Q: The target is an ABM domain-containing protein from Streptomyces: MEEHFVWVTTRRLRPGTLEEFERAWRPATYPQGLLRSYAYWSDDGQEVTGVSFWTSREACDAWRGSEPEAQRRAAMAPYVVEEREGFYRGRELAAPQR

The starting antibody Fv, numbered sequentially along its heavy (H:) and light (L:) chains, is: VH: EVQLVQSGAEVKKPGASVKVSCKASGYTFTSHFIHWVRQAPGQGLEWIGGIDPKDGDRKYRQKFQGRVTMTADTSTSTVYMELSSLRSEDTAVYYCARELYIKSDKSVASYLDVWGQGTLVTVSS VL: DVQVTQSPSSLSASVGDRVTITCRSSQSHSGYYGYRPLSWYLHKPGKAPQLLIYEASKRASGVPDRFSGSGSGTDFTLTISSLQPEDFATYYCMQHYYATYTFGQGTKVEIK

Backbone model:
Amino acid sequence: MEEHFVWVTTRRLRPGTLEEFERAWRPATYPQGLLRSYAYWSDDGQEVTGVSFWTSREACDAWRGSEPEAQRRAAMAPYVVEEREGFYRGRELAAPQR
Amino acid sequence: EVQLVQSGAEVKKPGASVKVSCKASGYTFTSHFIHWVRQAPGQGLEWIGGIDPKDGDRKYRQKFQGRVTMTADTSTSTVYMELSSLRSEDTAVYYCARELYIKSDKSVASYLDVWGQGTLVTVSS
Amino acid sequence: DVQVTQSPSSLSASVGDRVTITCRSSQSHSGYYGYRPLSWYLHKPGKAPQLLIYEASKRASGVPDRFSGSGSGTDFTLTISSLQPEDFATYYCMQHYYATYTFGQGTKVEIK
Repeated sequence: MEEHFVWVTTRRLRPGTLEEFERAWRPATYPQGLLRSYAYWSDDGQEVTGVSFWTSREACDAWRGSEPEAQRRAAMAPYVVEEREGFYRGRELAAPQR
Repeated sequence: EVQLVQSGAEVKKPGASVKVSCKASGYTFTSHFIHWVRQAPGQGLEWIGGIDPKDGDRKYRQKFQGRVTMTADTSTSTVYMELSSLRSEDTAVYYCARELYIKSDKSVASYLDVWGQGTLVTVSS
Repeated sequence: DVQVTQSPSSLSASVGDRVTITCRSSQSHSGYYGYRPLSWYLHKPGKAPQLLIYEASKRASGVPDRFSGSGSGTDFTLTISSLQPEDFATYYCMQHYYATYTFGQGTKVEIK
């Protein structure tokens, strides 16, 4: 099982802004070195978690410092109350049967 | 008619805590965030943090993280700010302010439209 | 973290003068989604701050016509077209970003 660099974000949103946030959050293009990404949200739509898998820390850091990412973060800003992020080493544990 | 009325001046020694209240009236208390801003002598305005009275969500400027606690009591329409481990640098006038958050088809904005009268907190030996 | 810088730090002017104060943010907030997170406040010693301008250019209720705001991106301006005696105060810009507010350091306007 290949190990990957993992970037996790969790954001709490202003009430009633999930749709606006999602439009700002969705990337226009996928960056070099991005392998997979997943989005999760709470039942009330006020908490959103993104998980992205990268070929390397360097690839993730290059994206995080890029102008497209800066513009994307600026577009999200009016809807976000709190955010946290974490960086990990990780791998997939099992393949889905269906 | 919208008003924020704060508690009176406080004098504290270093190491103590202070709890300032901000009572809101004239609007639906739970529909607006409340923020705290201070001004130390000879200094500019400094944002401390804010709270959503509806669910207690709060955000603090990092330099105050761990020393400040904001709470809201919906039954009295009152927000509190508690600052602990006081130092002489914490001497300031503390203001609460109501956030107006505007979201429409084409625009979004956030600003502080109504302010409390201020509470002087003096920290001295 | 967003940095917000005002200039000048202070100025002296006469009644009737045109006064211009600038505010520069380290983070651009273009109008991509109609987001204009900059507002201007007036503050006199012993008084609460007062909202003057919101959304970079809109006057708050009761604010005289002599106050105007402009700008976009990183650069914003407050203009007082004809300074009055009651305009002697310190002026702050403030930027909202990710539920955080950052004030400029302030511009003290003194009347000669």

A: All structures and binding effects here are computed predictions, and experiments might show something different.

Q: The first trial is H:F33E, in CDR-H1, where H:Phe33 rests against the target's Val81. What does it do to binding strength?

A: Predicted binding strength falls sharply, so the starting design remains the template, the best design so far. The variant cannot be placed reliably on the target, but a charged carboxylate is probably a poor substitute for a ring beside a nonpolar valine.

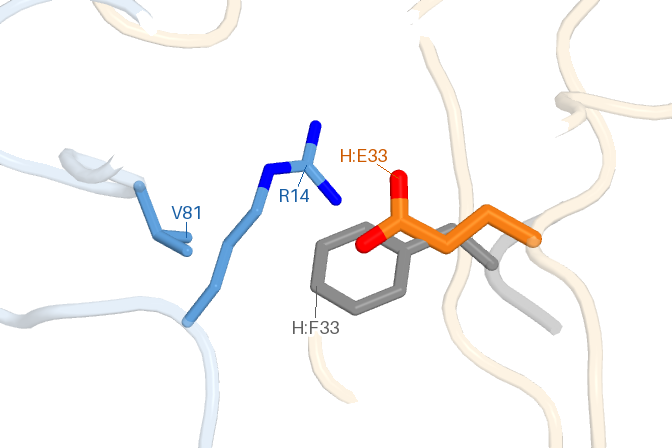
H:F33E is shown near target Arg14 and Val81, with the old side chain gray, the new one orange and target residues blue. These views use one predicted model apiece and draw its polar contacts as dashes; the description keeps to bonds found in a majority of the models.

Q: In CDR-L3, L:Tyr98 lies against target Arg73, Ala77, Val80 and Glu83, and hydrogen-bonds to the Arg73 backbone. Is binding preserved, improved or reduced after L:Y98P?

A: Greatly reduced in the prediction, and the swap is dropped. No dependable binding geometry emerges. Proline likely gives up the ring's broad contact and may also distort the loop.

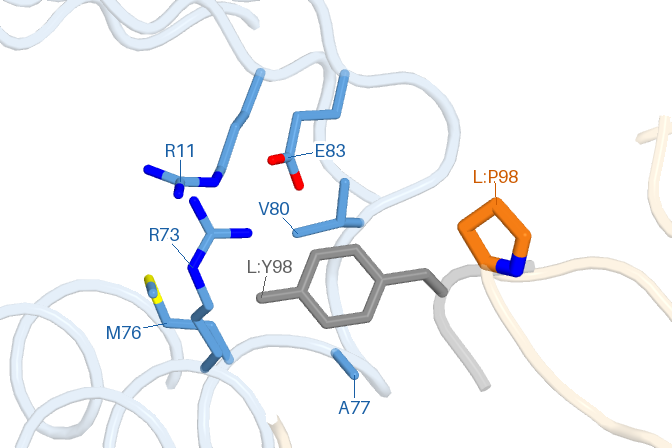
L:Y98P is shown with target Arg73, Ala77, Val80 and Glu83.

Q: H:Asp57 in CDR-H2 forms a salt bridge with target Arg12, while H:Lys103 in CDR-H3 forms one with target Glu20 and touches Thr17. Does H:D57F+H:K103P make a weaker binder?

A: Yes, it is predicted to be weaker, so the template stays. Its contacts are uncertain. Losing complementary charges is a plausible cause, though neither swap is tested alone.

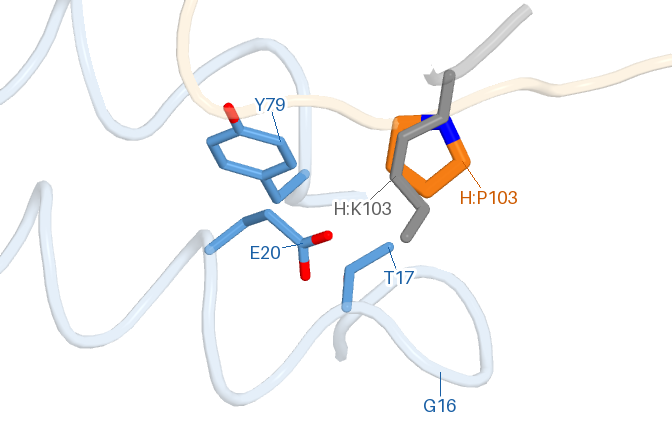
H:K103P is shown with target Gly16, Thr17, Glu20 and Tyr79.

Q: H:Glu99 in CDR-H3 makes a salt bridge with target Arg14, and L:His96 in CDR-L3 only grazes target Arg14 and Ala77. Does H:E99W+L:H96I disrupt association?

A: Yes, modelled association is badly disrupted, and the pair is set aside. There is no trustworthy pose to inspect. Tryptophan cannot balance the arginine's charge, which may matter, but the light-chain swap could contribute too.

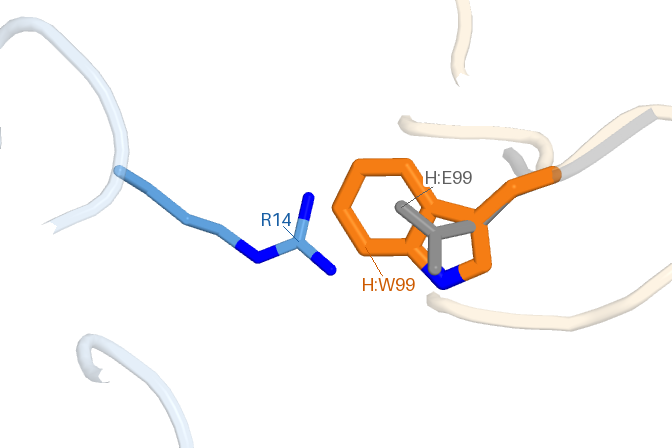
H:E99W is overlaid on the template's pose beside target Arg14.

Q: H:E99Y replaces that same partner of target Arg14 on its own. Is this variant worse at binding than the template?

A: Yes, it is computed to be far worse and is not kept. Its placement is unresolved, but with both aromatic replacements faring badly, this position appears to need a negative charge or a slimmer side chain.

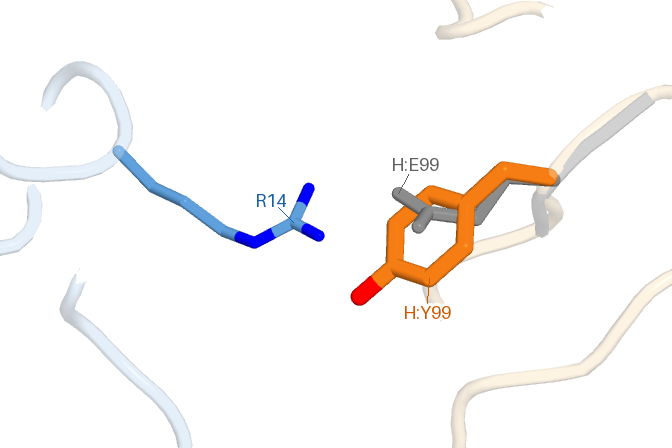
H:E99Y is overlaid on the template's pose beside target Arg14.

Q: L:Tyr33 in CDR-L1 has no consistent target contact, while L:Tyr97 in CDR-L3 touches target Ala77. How does L:Y33T+L:Y97M affect binding strength?

A: Expected binding strength drops steeply, leaving the template unchanged. The variant has no clear bound arrangement, and the sparse original contacts do not explain so large a loss. The rings might help shape the light-chain loops.

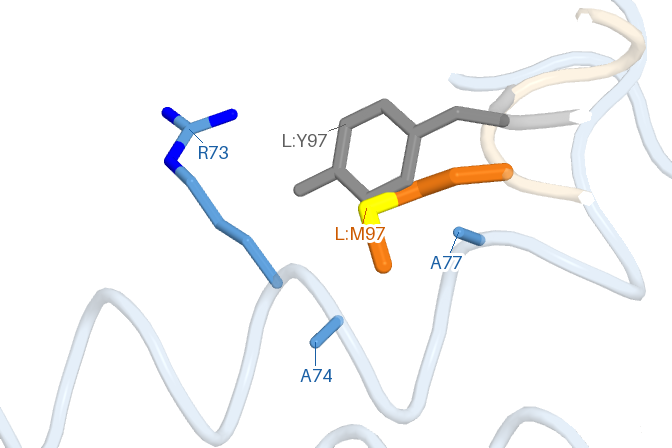
L:Y97M is shown with target Arg73, Ala74 and Ala77.

Q: H:Tyr101 in CDR-H3 leans on target Arg14 and hydrogen-bonds to the backbone of target Pro78, a residue that L:Tyr35 in CDR-L1 also touches. Does H:Y101T+L:Y35W preserve, improve or reduce binding?

A: It greatly reduces predicted binding, and neither swap is kept. The new contacts cannot be assigned. Threonine may be too short to cover the surface, or tryptophan too bulky to fit.

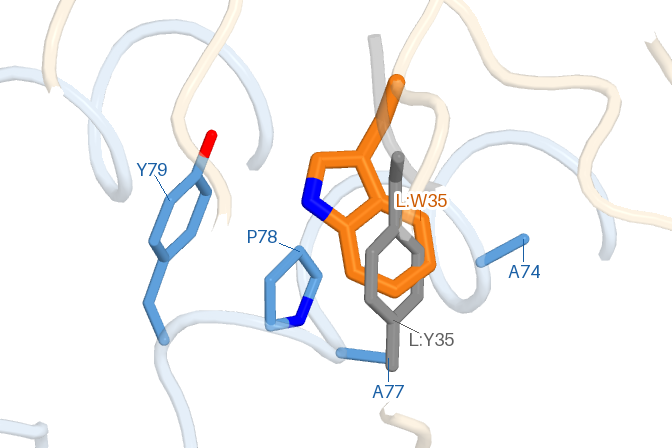
L:Y35W is shown with target Ala74, Ala77, Pro78 and Tyr79.

Q: H:Y101F+H:S110V changes the same heavy-chain tyrosine along with H:Ser110, a CDR-H3 residue that just brushes target Arg14. Does it make a weaker binder?

A: No, a much stronger one by prediction, and it becomes the template. H:Phe101 gives up the hydrogen bond but nestles against target Arg14, Thr17, Pro78 and Tyr79, while H:Val110 only skims Arg14 and Pro78. Elsewhere, H:Lys59 and H:Lys103 gain hydrogen bonds to the target backbone at Val81 and Gly16 respectively, H:Phe33 reaches target Arg14, and H:Asp57 loses its packing against target Arg12. The ring may settle better without its hydroxyl, though the gain belongs to the pair.

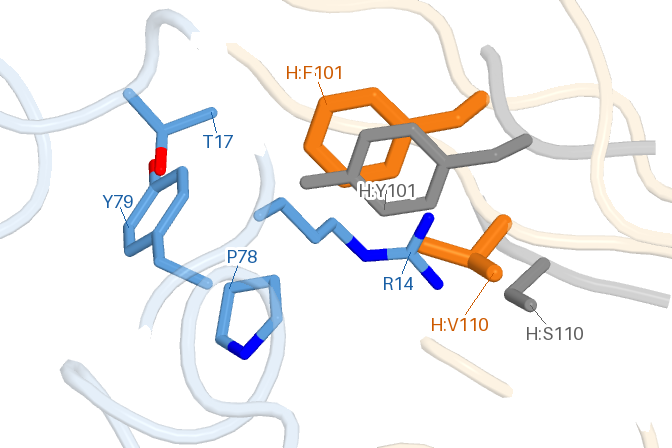
H:Y101F+H:S110V is shown with target Arg14, Thr17, Pro78 and Tyr79.

Q: L:Ala99 in CDR-L3 sits against target Val81. Does L:A99F disrupt association?

A: Yes, computed association weakens, so alanine stays. The phenylalanine still touches Val81, and H:Val110 and L:Tyr98 gain contacts with target Pro78 and Glu83 respectively. However, the hydrogen bonds from H:Lys59 and L:Tyr98 to the target backbone disappear. The extra bulk probably nudges its neighbours out of position.

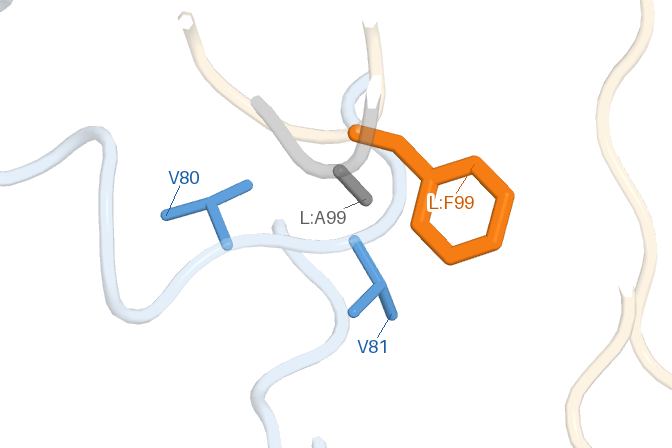
L:A99F is shown with target Val80 and Val81.

Q: In CDR-L1, L:Tyr32 hydrogen-bonds to target Gln71 and lies against it and Ala75, while L:Tyr35 now covers target Ala77 and Pro78. Is L:Y32N+L:Y35Q worse at binding than the template?

A: Yes, it is predicted to be worse, and both tyrosines remain. L:Asn32 touches only target Gln71, without the hydrogen bond, and L:Gln35 shifts to target Ala75. Smaller polar side chains likely cover this alanine- and proline-rich patch less well than rings do.

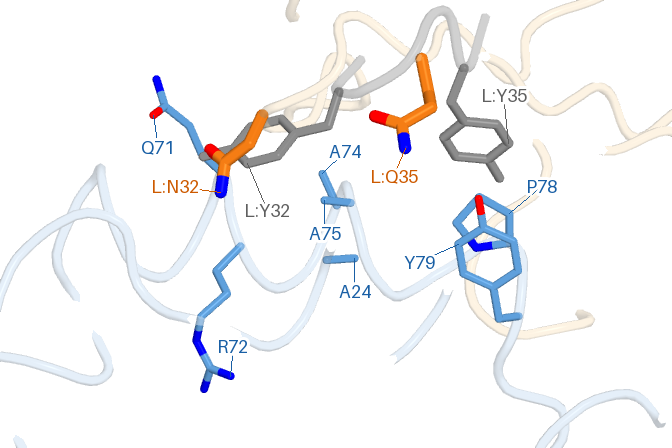
L:Y32N+L:Y35Q is shown with target Gln71, Ala74, Ala75 and Pro78.

Q: H:Arg58 in CDR-H2 makes no lasting target contact. L:Tyr98 has its original contacts, including the hydrogen bond, and now touches target Met76 too. What is the impact of H:R58T+L:Y98F?

A: Predicted binding strength increases, making this the template. H:Thr58 also has no steady contact, while L:Phe98 stays against target Arg73, Ala77, Val80 and Glu83. The Met76 contact and the tyrosine's hydrogen bond are gone, as is the bond from H:Lys59 to target Val81. The hydroxyl seems dispensable, but the contacts do not explain the gain or show which swap supplies it.

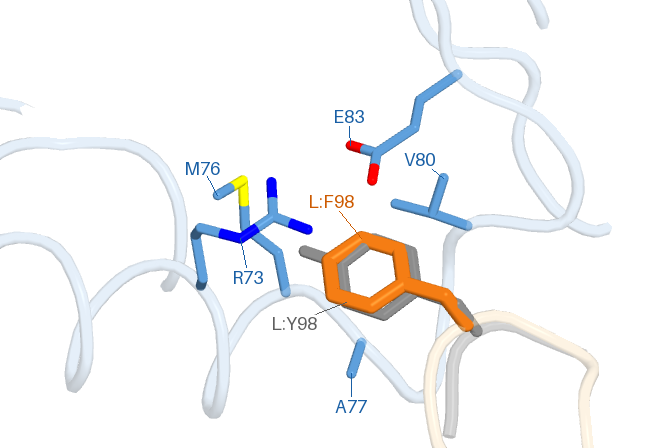
L:Y98F is shown with target Arg73, Met76, Ala77, Val80 and Glu83.

Q: L:F98L replaces that ring, which spans the target from Arg73 to Glu83. Is binding preserved, improved or reduced?

A: Reduced, as modelled, so phenylalanine stays. Leucine keeps target Ala77, Val80 and Glu83 but misses Arg73. At target Val81, H:Phe33 loses contact while H:Lys59 regains its hydrogen bond. Together with the proline result, this suggests that the site prefers a broad aromatic face.

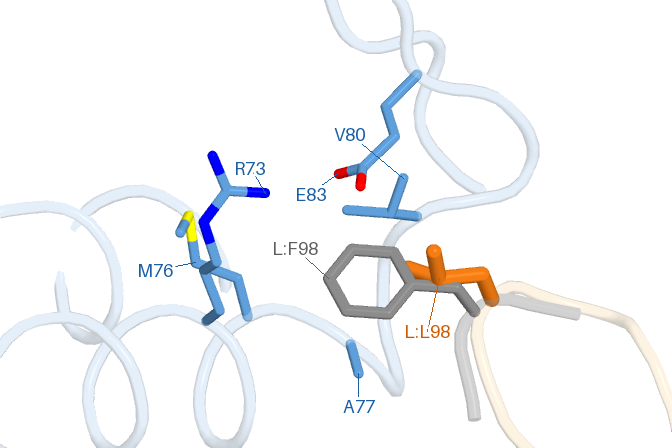
L:F98L is shown with target Arg73, Met76, Ala77, Val80 and Glu83.

Q: In the template, H:Phe33 still rests on target Val81. Does H:F33W make a weaker binder?

A: No, it is predicted to make a stronger one, which becomes the template. Tryptophan keeps the Val81 contact, while H:Lys59 recovers its hydrogen bond to that residue's backbone and settles against target Glu82 in a salt bridge. Unlike glutamate, the larger ring preserves a nonpolar face, and it may help indirectly by positioning the lysine.

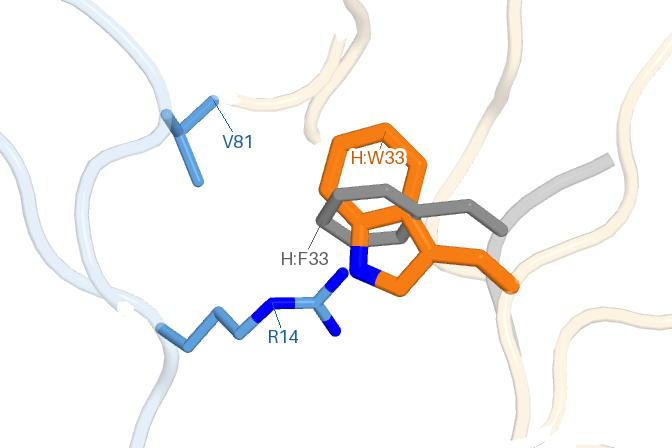
H:F33W is shown with target Arg14 and Val81.

Q: H:K59S replaces that CDR-H2 lysine, the partner of target Val81 and Glu82. Does it disrupt association?

A: Yes, severely in the prediction, so lysine is retained. Serine hardly reaches Val81 and makes no salt bridge. L:Tyr97 gains a hydrogen bond to target Arg73, but L:Tyr33 loses target Arg23, L:Tyr35 loses target Ala77, and L:Phe98 loses a backbone hydrogen bond with Ala77. The lysine's length and charge probably steady the wider interface.

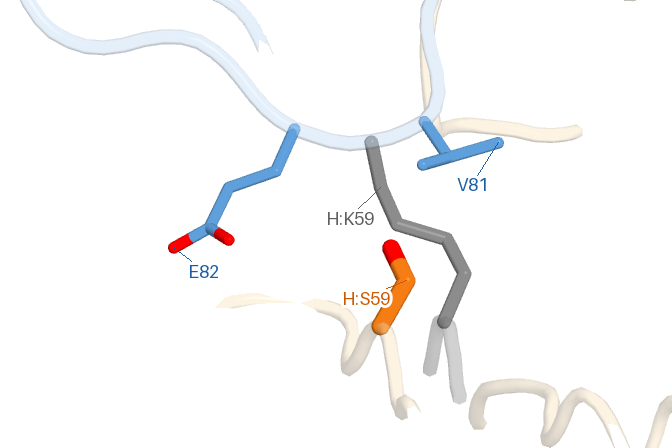
H:K59S is shown with target Val81 and Glu82.

Q: H:Phe101 contacts target Arg14, Thr17, Pro78 and Tyr79, and L:Ala99 touches target Val81. Is H:F101L+L:A99Y worse at binding than the template?

A: Yes, it is expected to be far worse and is discarded. No reliable complex is obtained. Both losing the heavy-chain ring and crowding the alanine's site could hurt, in line with earlier variants, but their shares cannot be separated.

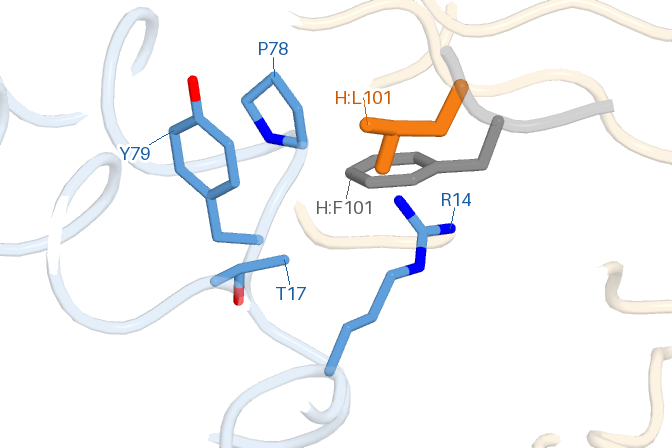
H:F101L is shown with target Arg14, Thr17, Pro78 and Tyr79.

Q: Which design ranks best overall?

A: The one carrying H:F33W+H:R58T+H:Y101F+H:S110V+L:Y98F. Its interface is modelled with confidence, and it is predicted to bind far better than the start: VH: EVQLVQSGAEVKKPGASVKVSCKASGYTFTSHWIHWVRQAPGQGLEWIGGIDPKDGDTKYRQKFQGRVTMTADTSTSTVYMELSSLRSEDTAVYYCARELFIKSDKSVAVYLDVWGQGTLVTVSS VL: DVQVTQSPSSLSASVGDRVTITCRSSQSHSGYYGYRPLSWYLHKPGKAPQLLIYEASKRASGVPDRFSGSGSGTDFTLTISSLQPEDFATYYCMQHYFATYTFGQGTKVEIK

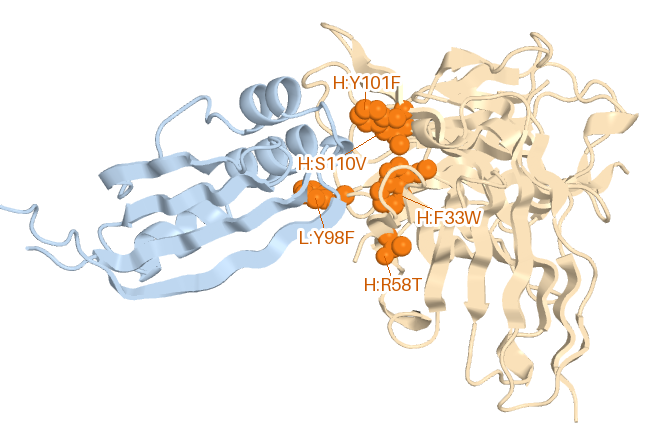
The whole final complex is shown with the target pale blue, the binder pale orange and side chains that differ from the start as orange spheres.

Q: What does this target want from a binder?

A: The predictions favor aromatic rings over the target's stretch from Arg73 to Glu83: H:Phe101 on Pro78 and Tyr79, L:Phe98 across Arg73, Ala77 and Val80, and H:Trp33 on Val81, with L:Tyr32, L:Tyr35 and L:Tyr97 covering the nearby alanines. Neither phenylalanine site appears to need a hydroxyl.

Around these rings, they favor complementary charges: H:Glu99 for target Arg14 and H:Lys59 for target Glu82, each supported by a single swap, and H:Asp57 for target Arg12 and H:Lys103 for target Glu20, tested only together. They also favor keeping L:Ala99 small, and they disfavor removing those charges or trading the interface rings for smaller aliphatic or polar side chains.